# Mutating a minibinder against Thoeris ThsB

The target is the Thoeris protein ThsB, a TIR-like domain-containing protein from Bacillales.

Target sequence: MGKKVFVSYKSEPEDTRYKNLLVAWSENDNGYFDIKFNDMSVGVSINSENANYIKSVIKNRIKESSVFLILVGKNTHNSDWCKWEIDKAVELGKKIVAVKINKSYTPPANLYGIGAEWAMSFTYDAIKKALDS

Starting binder: QSSSSRFLRAMDEALELLQQKNPEAALKLLRENIKKLSAKFADAFLDLIEEVNSDPGSDYDYSKFSRSDMRELRERVRRR

Here is the predicted structure of the unmutated complex.
């Protein structure tokens, strides 16, 4: 049984391509780690009434995972949903792994000072090292 | 050393080439390893190469990139 990883990402084209590549890696590695993620929040404001149900689903998916992994894309630092998900993962005591899609991209402010393990580039070696630390 | 391990090192090399804005070399490396990839993985990687190839963030000469090679490889992948 492999690690259960919840992947947080902003649903923009670049970020989604890297999420898809990560999913494909997990399947190609004979179930070495199992991936969950969420698309339910696309087009939904975190402050909206509809968001309460989505928050409960996301929180449960994070709770069921052993690792919270966030892909840091170009605009991830402005994602209210990603920032909320980071806060929930910290509240739930999850191991936090942060993966920069590009070294120059700015992470969300609440990703600092929380003991995150960092992959400073999107490579299998860097990600696996962060997952295994 | 397993074939899984070697294939994953080749994939990291291709990812590093994309960070250097060299999609032509990344595509060549992908072609050399295509038989070891699932169709889903190969297709996701081709999408990424195409994204980098369409973003001229430097003086890279995209006329050297063979779009016909990319189309052929994607067709091969999708036939599987």
């Amino acid at each position: 049984m492999g690690k259960k990883v919840f992947v947080s990402y902003k649903s923009e084209p670049e970020d989604t391509r890297y999420k898809n590549l990560l999913v494909a890696w997990s399947e190609n590695d004979n179930g070495y780690f199992d991936i969950k993620f969420n698309d339910m929040s696309v087009g939904v404001s975190i402050n909206s009434e509809n968001a309460n149900y989505i928050k409960s689903v996301i929180k449960n998916r994070i709770k069921e995972s052993s690792v919270f992994l966030i892909l840091v894309g170009k605009n991830t630092h402005n994602s209210d949903w990603c920032k909320w998900e980071i806060d929930k993962a910290v509240e739930l005591g999850k191991k936090i792994v942060a993966v920069k899609i590009n070294k120059s991209y700015t992470p969300p402010a609440n990703l600092y000072g929380i003991g995150a393990e960092w992959a400073m580039s999107f490579t299998y070696d860097a990600i696996k090292k962060a997952l295994d630390s | 050393q397993s074939s899984s391990s070697r294939f994953l090192r080749a994939m990291d090399e291709a990812l590093e080439l994309l960070q250097q804005k060299n999609p032509e070399a990344a595509l060549k490396l992908l072609r050399e390893n295509i038989k070891k990839l699932s169709a889903k993985f190969a297709d996701a990687f081709l999408d990424l190469i195409e994204e980098v190839n369409s973003d001229p963030g430097s003086d890279y000469d995209y006329s050297k990139f063979s779009r016909s090679d990319m189309r052929e490889l994607r067709e091969r992948v999708r036939r599987r």

All structures and binding outcomes here come from computation, not measurement.

## Helices 1 and 3 of the binder

Step 1. With Lys36 to Glu, Ala44 to Val and Asp47 to Ser, predicted binding comes out weaker than for the template (the best design so far, here the starting binder). Val44 keeps alanine's contact with target Leu21 and adds target Asn20, but positions 36 and 47 lose their light touches on target Asn28 and Arg17. Those losses or the altered charges may outweigh the extra packing.

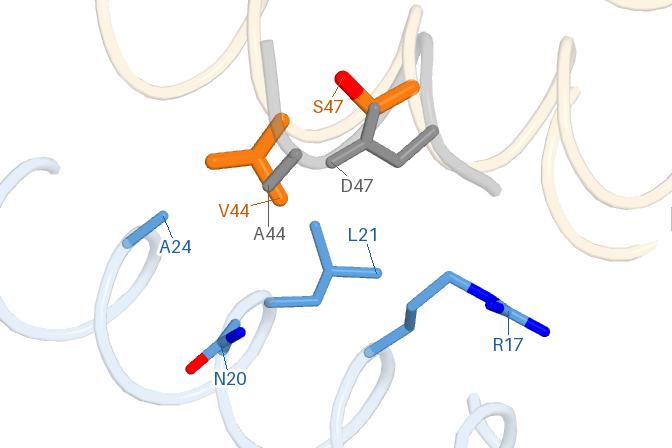
Ala44 to Val and Asp47 to Ser (old side chains gray, new orange) near target Arg17, Asn20 and Leu21 (blue). In every panel, a dashed line is a polar contact in that particular model; a bond that most other predictions lack is treated as absent in the text.

Step 2. As for Leu15 to Trp, Gln19 to Val and Phe41 to Trp, the binder is predicted to hold far more loosely. In the template, Leu15 rests against target Trp25 and Phe122, Gln19 hydrogen-bonds to the backbone of target Ile101, and Phe41 sits among target Leu21, Ala24, Trp25 and Asn28. Valine cannot make that bond and two tryptophans may overcrowd the site, but the variant has no reliable pose to check.

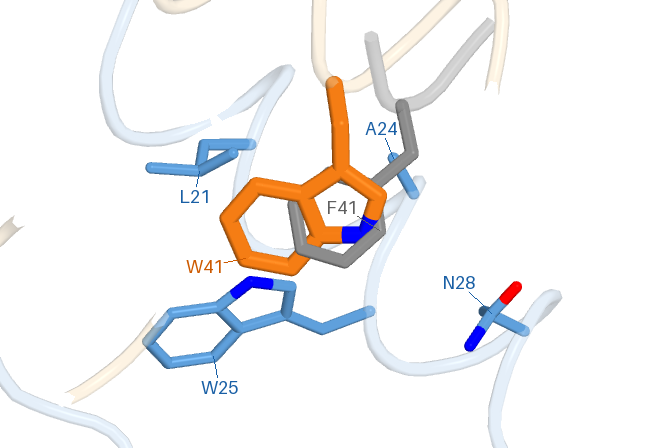
Phe41 to Trp, overlaid on the template pose, with target Leu21, Ala24 and Trp25.

Step 3. Bottom line on Asp12 to Ser, Asp47 to Glu and Leu48 to Phe: much poorer predicted binding, with no dependable placement. Asp12 normally lies against target Thr123 and Tyr124 and hydrogen-bonds to the backbone of target Tyr124 and Asp125. A carboxylate suits backbone NH groups, and serine may fall short. Phenylalanine could also crowd target Tyr18, where Leu48 packs.

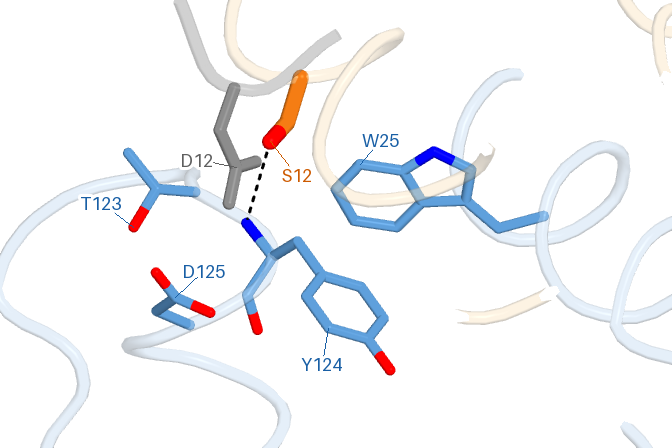
Asp12 to Ser beside target Thr123, Tyr124 and Asp125.

Step 4. With Phe7 to Leu, Gln19 to Lys and Ala44 to Met, modelled binding is far weaker and the pose uncertain. Phe7 only grazes target Asn28, so likelier causes are a disturbed hydrogen bond at 19 or a long methionine where alanine meets target Leu21.

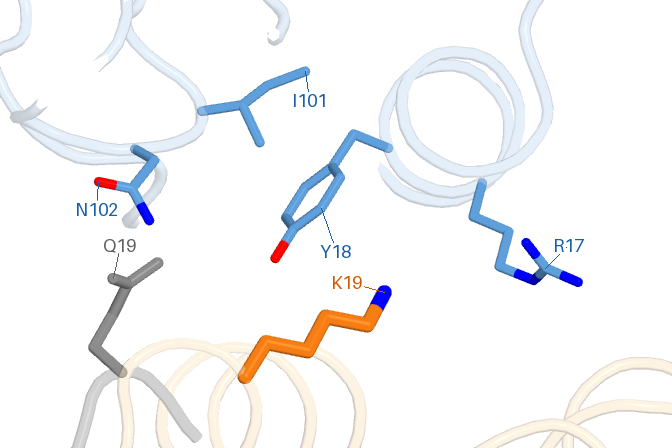
Gln19 to Lys, overlaid on the template pose, near target Ile101 and Asn102.

Step 5. For Asp12 to Glu, Glu16 to Gly and Phe45 to Tyr, the prediction is a much looser hold, with no clear docking. Glutamate keeps the charge but may overshoot the target backbone. Glycine can weaken helix 1 near target Thr123, and tyrosine adds a hydroxyl to the ring touching target Leu21.

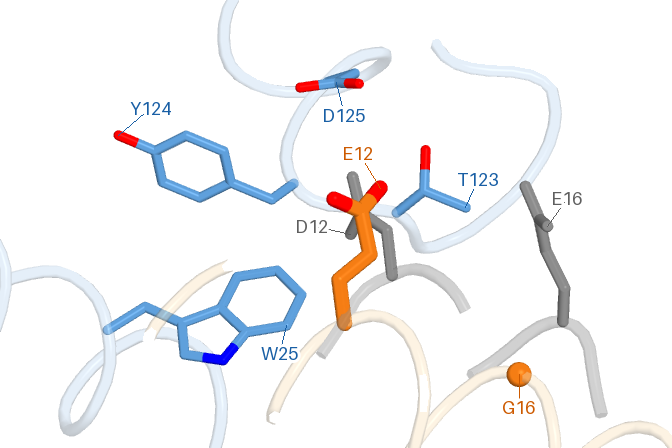
Asp12 to Glu and Glu16 to Gly near target Thr123, Tyr124 and Asp125.

Step 6. Bottom line on Ser38 to Val, Phe41 to Tyr and Glu51 to Leu: far poorer computed binding. The template's loop residue Ser38 brushes target Asn28, and Glu51 leans on target Arg17. Tyrosine's hydroxyl may fit badly in Phe41's niche, though no trustworthy pose shows this.

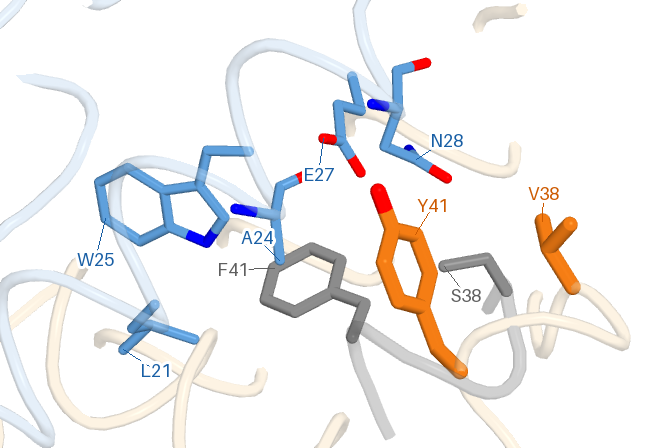
Phe41 to Tyr and Ser38 to Val, overlaid on the template pose, near target Trp25 and Asn28.

Step 7. With Leu8 to Phe, Asp12 to Ala and Phe45 to Val, predicted binding comes out far weaker, and the binder finds no definite position. Alanine cannot form Asp12's hydrogen bonds, while the other mutations probably upset packing by adding bulk at target Tyr124 and removing it at target Leu21.

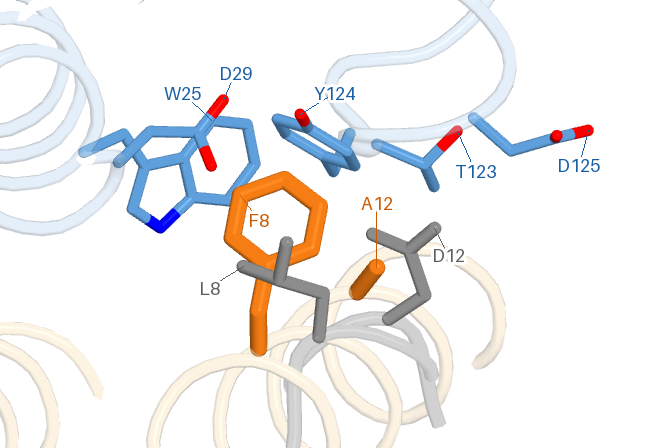
Leu8 to Phe and Asp12 to Ala, overlaid on the template pose, near target Tyr124 and Asp125.

Step 8. As for Asp12 to Glu, Leu15 to Glu and Phe45 to Val, much looser binding is expected, and the pose is unresolved. Two of these appeared in earlier losing sets. The new one, Glu15, would put a charge against target Trp25 and Phe122, which is plausibly costly.

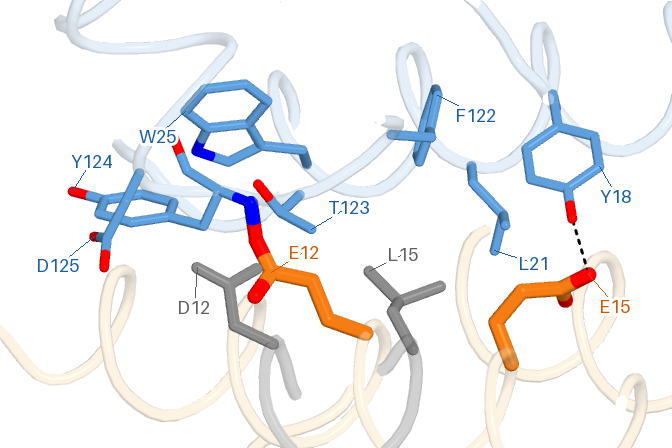
Asp12 to Glu and Leu15 to Glu near target Trp25, Phe122 and Tyr124.

Step 9. Bottom line on Gln19 to Pro, Phe45 to Gly and Glu51 to Gly: far poorer predicted binding, without a credible complex. The side chains that reach target Ile101, Leu21 and Arg17 are gone, and proline and glycine may destabilize both helices.

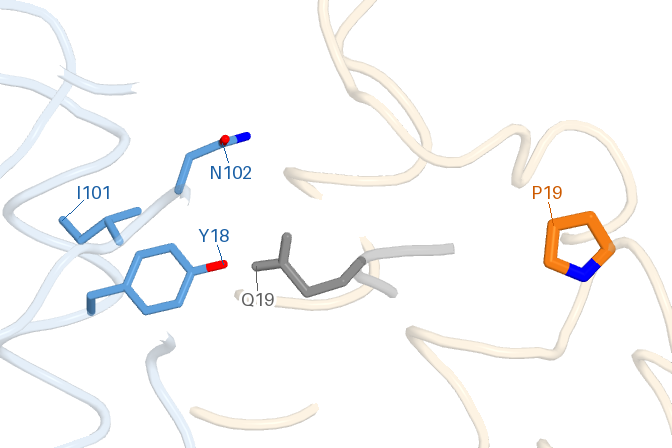
Gln19 to Pro, overlaid on the template pose, near target Ile101 and Asn102.

## Helix 3 and its surroundings

Step 10. With Gln20 to Asp, Glu32 to Ala and Glu51 to Phe, predicted binding comes out far stronger. Where Glu51 meets only target Arg17, Phe51 covers target Pro13, Glu14 and Arg17, and the binder's Asp47 gains a backbone hydrogen bond to that arginine. An aromatic ring suits proline and the hydrocarbon stems of charged side chains. Positions 20 and 32 make no lasting target contact before or after, so Phe51 is the likeliest contributor, though it is not tested alone. All three mutations enter the template.

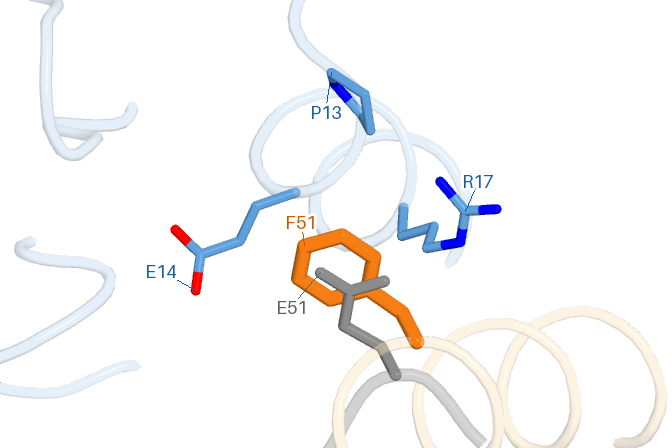
Glu51 to Phe with target Pro13, Glu14 and Arg17.

Step 11. For Gln19 to Met, Phe41 to Trp and Leu48 to Tyr, the modelled hold is much looser than the new template's, with no reliable pose. Methionine cannot replace Gln19's hydrogen bonds, now to target Ile101 and Asn102, and the larger rings may crowd target Trp25 and Tyr18.

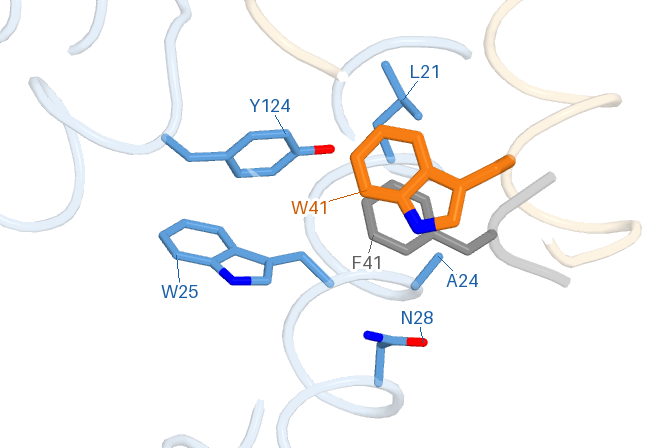
Phe41 to Trp, overlaid on the template pose, near target Leu21, Trp25 and Tyr124.

Step 12. Bottom line on Lys40 to Arg, Leu48 to Pro and Phe51 to Leu: much poorer computed binding and uncertain docking. Arginine could in principle keep Lys40's salt bridge to target Glu27. I would sooner suspect proline inside helix 3, or the loss of the ring over target Pro13.

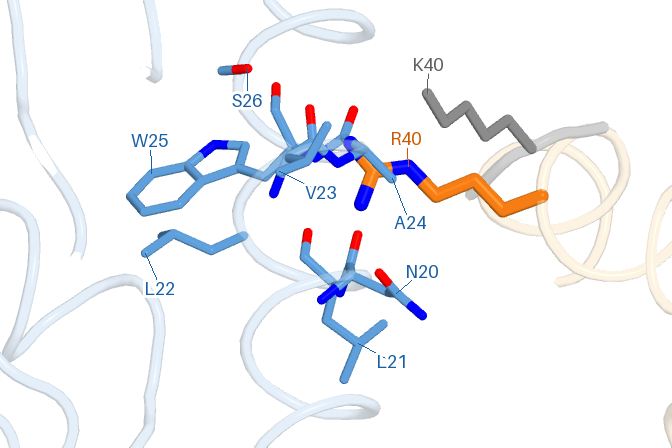
Lys40 to Arg, overlaid on the template pose, near target Val23, Ala24 and Ser26.

Step 13. With Asp12 to Asn, Phe45 to Arg and Asp47 to Asn, predicted binding is far weaker and no clear pose emerges. Arginine brings charge toward the hydrophobic target Leu21. The asparagines remove negative charges beside the target's Tyr124 backbone and Arg17, which may add to the cost.

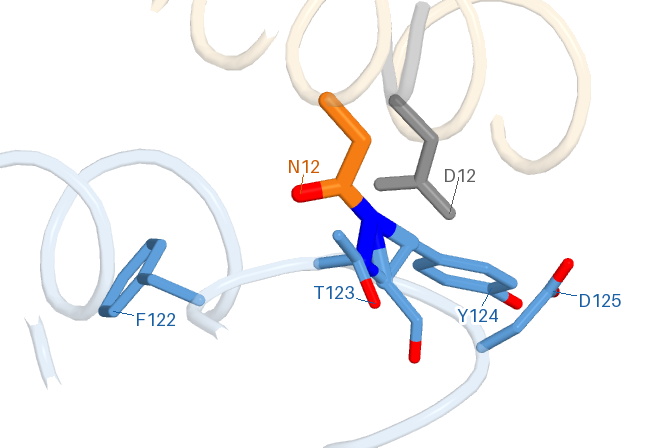
Asp12 to Asn beside target Thr123, Tyr124 and Asp125.

Step 14. As for Asp12 to Val, Phe41 to Tyr and Phe51 to Trp, the binder is expected to bind far more loosely, and it cannot be placed with confidence. Valine's side chain offers the target backbone no hydrogen bonds, which could mask whatever the enlarged rings do.

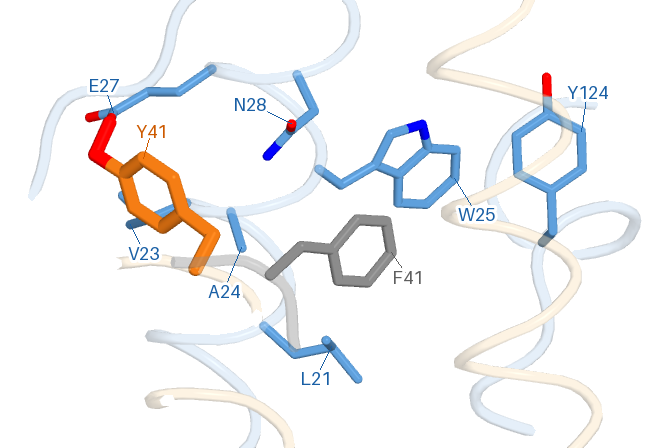
Phe41 to Tyr among target Leu21, Ala24, Trp25 and Asn28.

Step 15. Bottom line on Ser38 to Ile, Phe41 to Met and Phe51 to Trp: far poorer predicted binding. All three are hydrophobic, so shape may be the trouble near target Asn28, Trp25 or Pro13. Without a dependable pose, contacts cannot settle it.

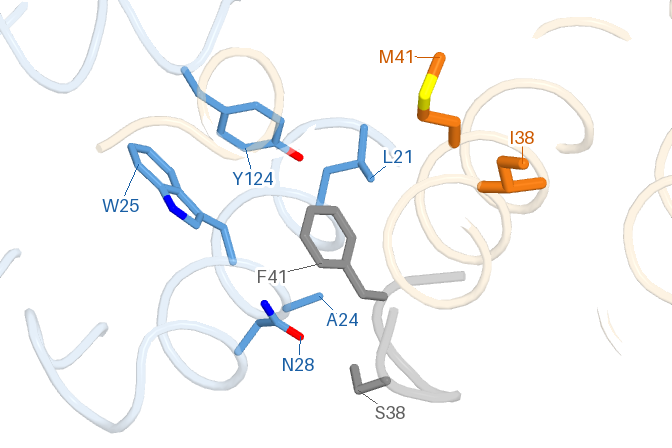
Phe41 to Met and Ser38 to Ile, overlaid on the template pose, near target Trp25 and Asn28.

## Around target Leu21 and Trp25

Step 16. With Leu8 to Tyr, Ser38 to Asn and Ala44 to Glu, computed binding comes out much weaker and the placement is doubtful. Leu8 and Ser38 only skim the target in this template, whereas Ala44 nestles against target Asn20 and Leu21, probably a poor spot for a long, charged side chain.

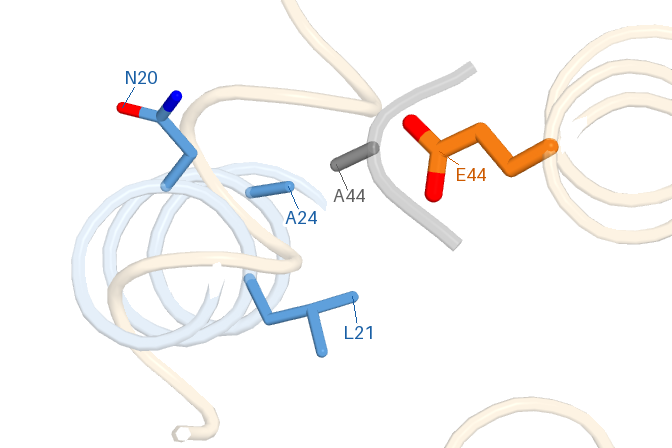
Ala44 to Glu, overlaid on the template pose, near target Asn20, Leu21 and Ala24.

Step 17. For Gln19 to Arg, Ser38 to Ala and Phe45 to Pro, the prediction is a far looser hold with no settled pose. Proline removes the ring on target Leu21 and likely distorts helix 3, while arginine may not reproduce Gln19's hydrogen bonds.

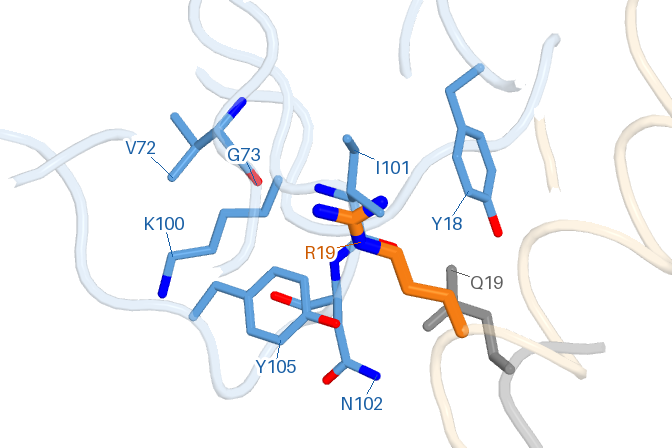
Gln19 to Arg, overlaid on the template pose, near target Lys100, Ile101 and Asn102.

Step 18. Bottom line on Met11 to Gln, Ala14 to Val and Leu48 to Ile: predicted binding is essentially unaffected, so the template stays. Met11 has no steady target contact, but Gln11 hydrogen-bonds to target Trp25 and lies against it and target Tyr124. Ile48 keeps target Tyr18 and adds target Arg17 and Leu21, while Val14 stays out of the interface. Gln19 also gains a bond to the backbone of target Lys103. The contacts do not explain why these additions bring no net gain.

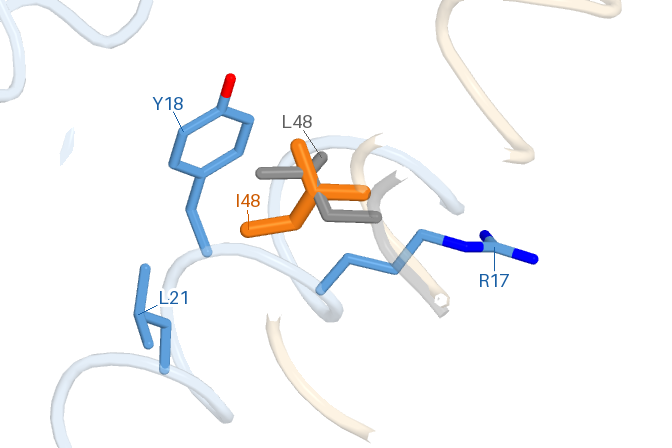
Leu48 to Ile with target Arg17, Tyr18 and Leu21.

Step 19. With Met11 to Gln, Phe41 to Gln and Leu48 to Ile, predicted binding comes out stronger, and all three are kept. Gln11 again bonds to target Trp25, and Ile48 again spans target Arg17, Tyr18 and Leu21. Gln41 retains target Ala24 and Trp25 but gives up target Leu21 and Asn28. Along helix 1, Leu15 gains target Thr123, Glu16 hydrogen-bonds to target Ser121, and Gln19 bonds to the backbone of target Lys103.

This variant differs from step 18 in both having Gln41 and retaining Ala14, so either could account for the gain. A slimmer residue at 41 may let helix 1 settle better, though size alone is no guarantee, since Met41 belongs to a losing set.

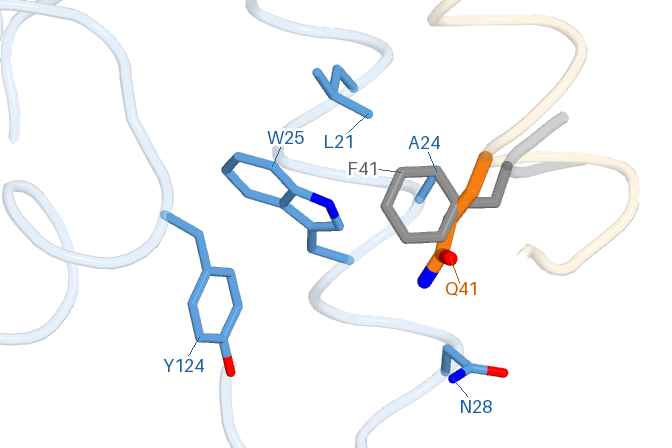
Phe41 to Gln among target Leu21, Ala24, Trp25 and Asn28.

## The whole interface

The best design comes from step 19 and is predicted to bind far better than the start. It carries Met11 to Gln, Gln20 to Asp, Glu32 to Ala, Phe41 to Gln, Leu48 to Ile and Glu51 to Phe.

Final binder: QSSSSRFLRAQDEALELLQDKNPEAALKLLRANIKKLSAKQADAFLDIIEFVNSDPGSDYDYSKFSRSDMRELRERVRRR

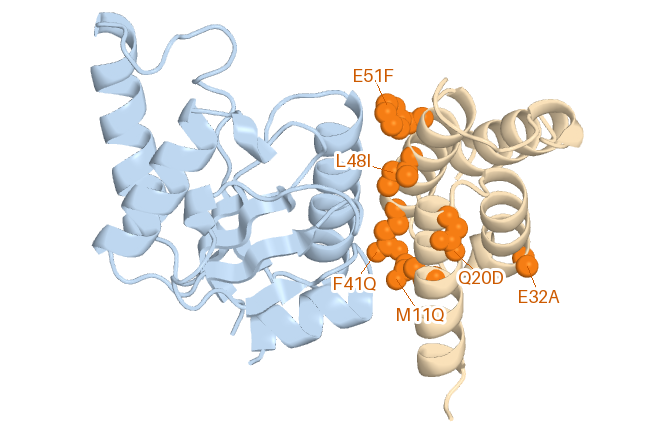
The final complex, with the target pale blue, the binder pale orange and side chains that differ from the start as orange spheres.

Mutations always come in threes here, so preferences at single positions are inferences. On binder helix 1, the predictions favor Asp12 and Gln19 for hydrogen bonds to the target backbone, Gln11 and hydrophobic Leu15 against target Trp25, and Leu8 on target Tyr124. Acidic Glu16 adds a salt bridge to target Lys103.

On helix 3, they favor positive Lys40 opposite target Glu27, small Ala44 and aromatic Phe45 on target Leu21, aliphatic Ile48 by target Tyr18, and Asp47 beside target Arg17. Position 51 appears best served by a phenyl ring across target Pro13, Glu14 and Arg17, while position 41 can take glutamine and need not be aromatic.

The predictions disfavor every tested set that replaces Asp12, Gln19 or Phe45, enlarges position 41 or 44, or puts proline or glycine into the contact helices.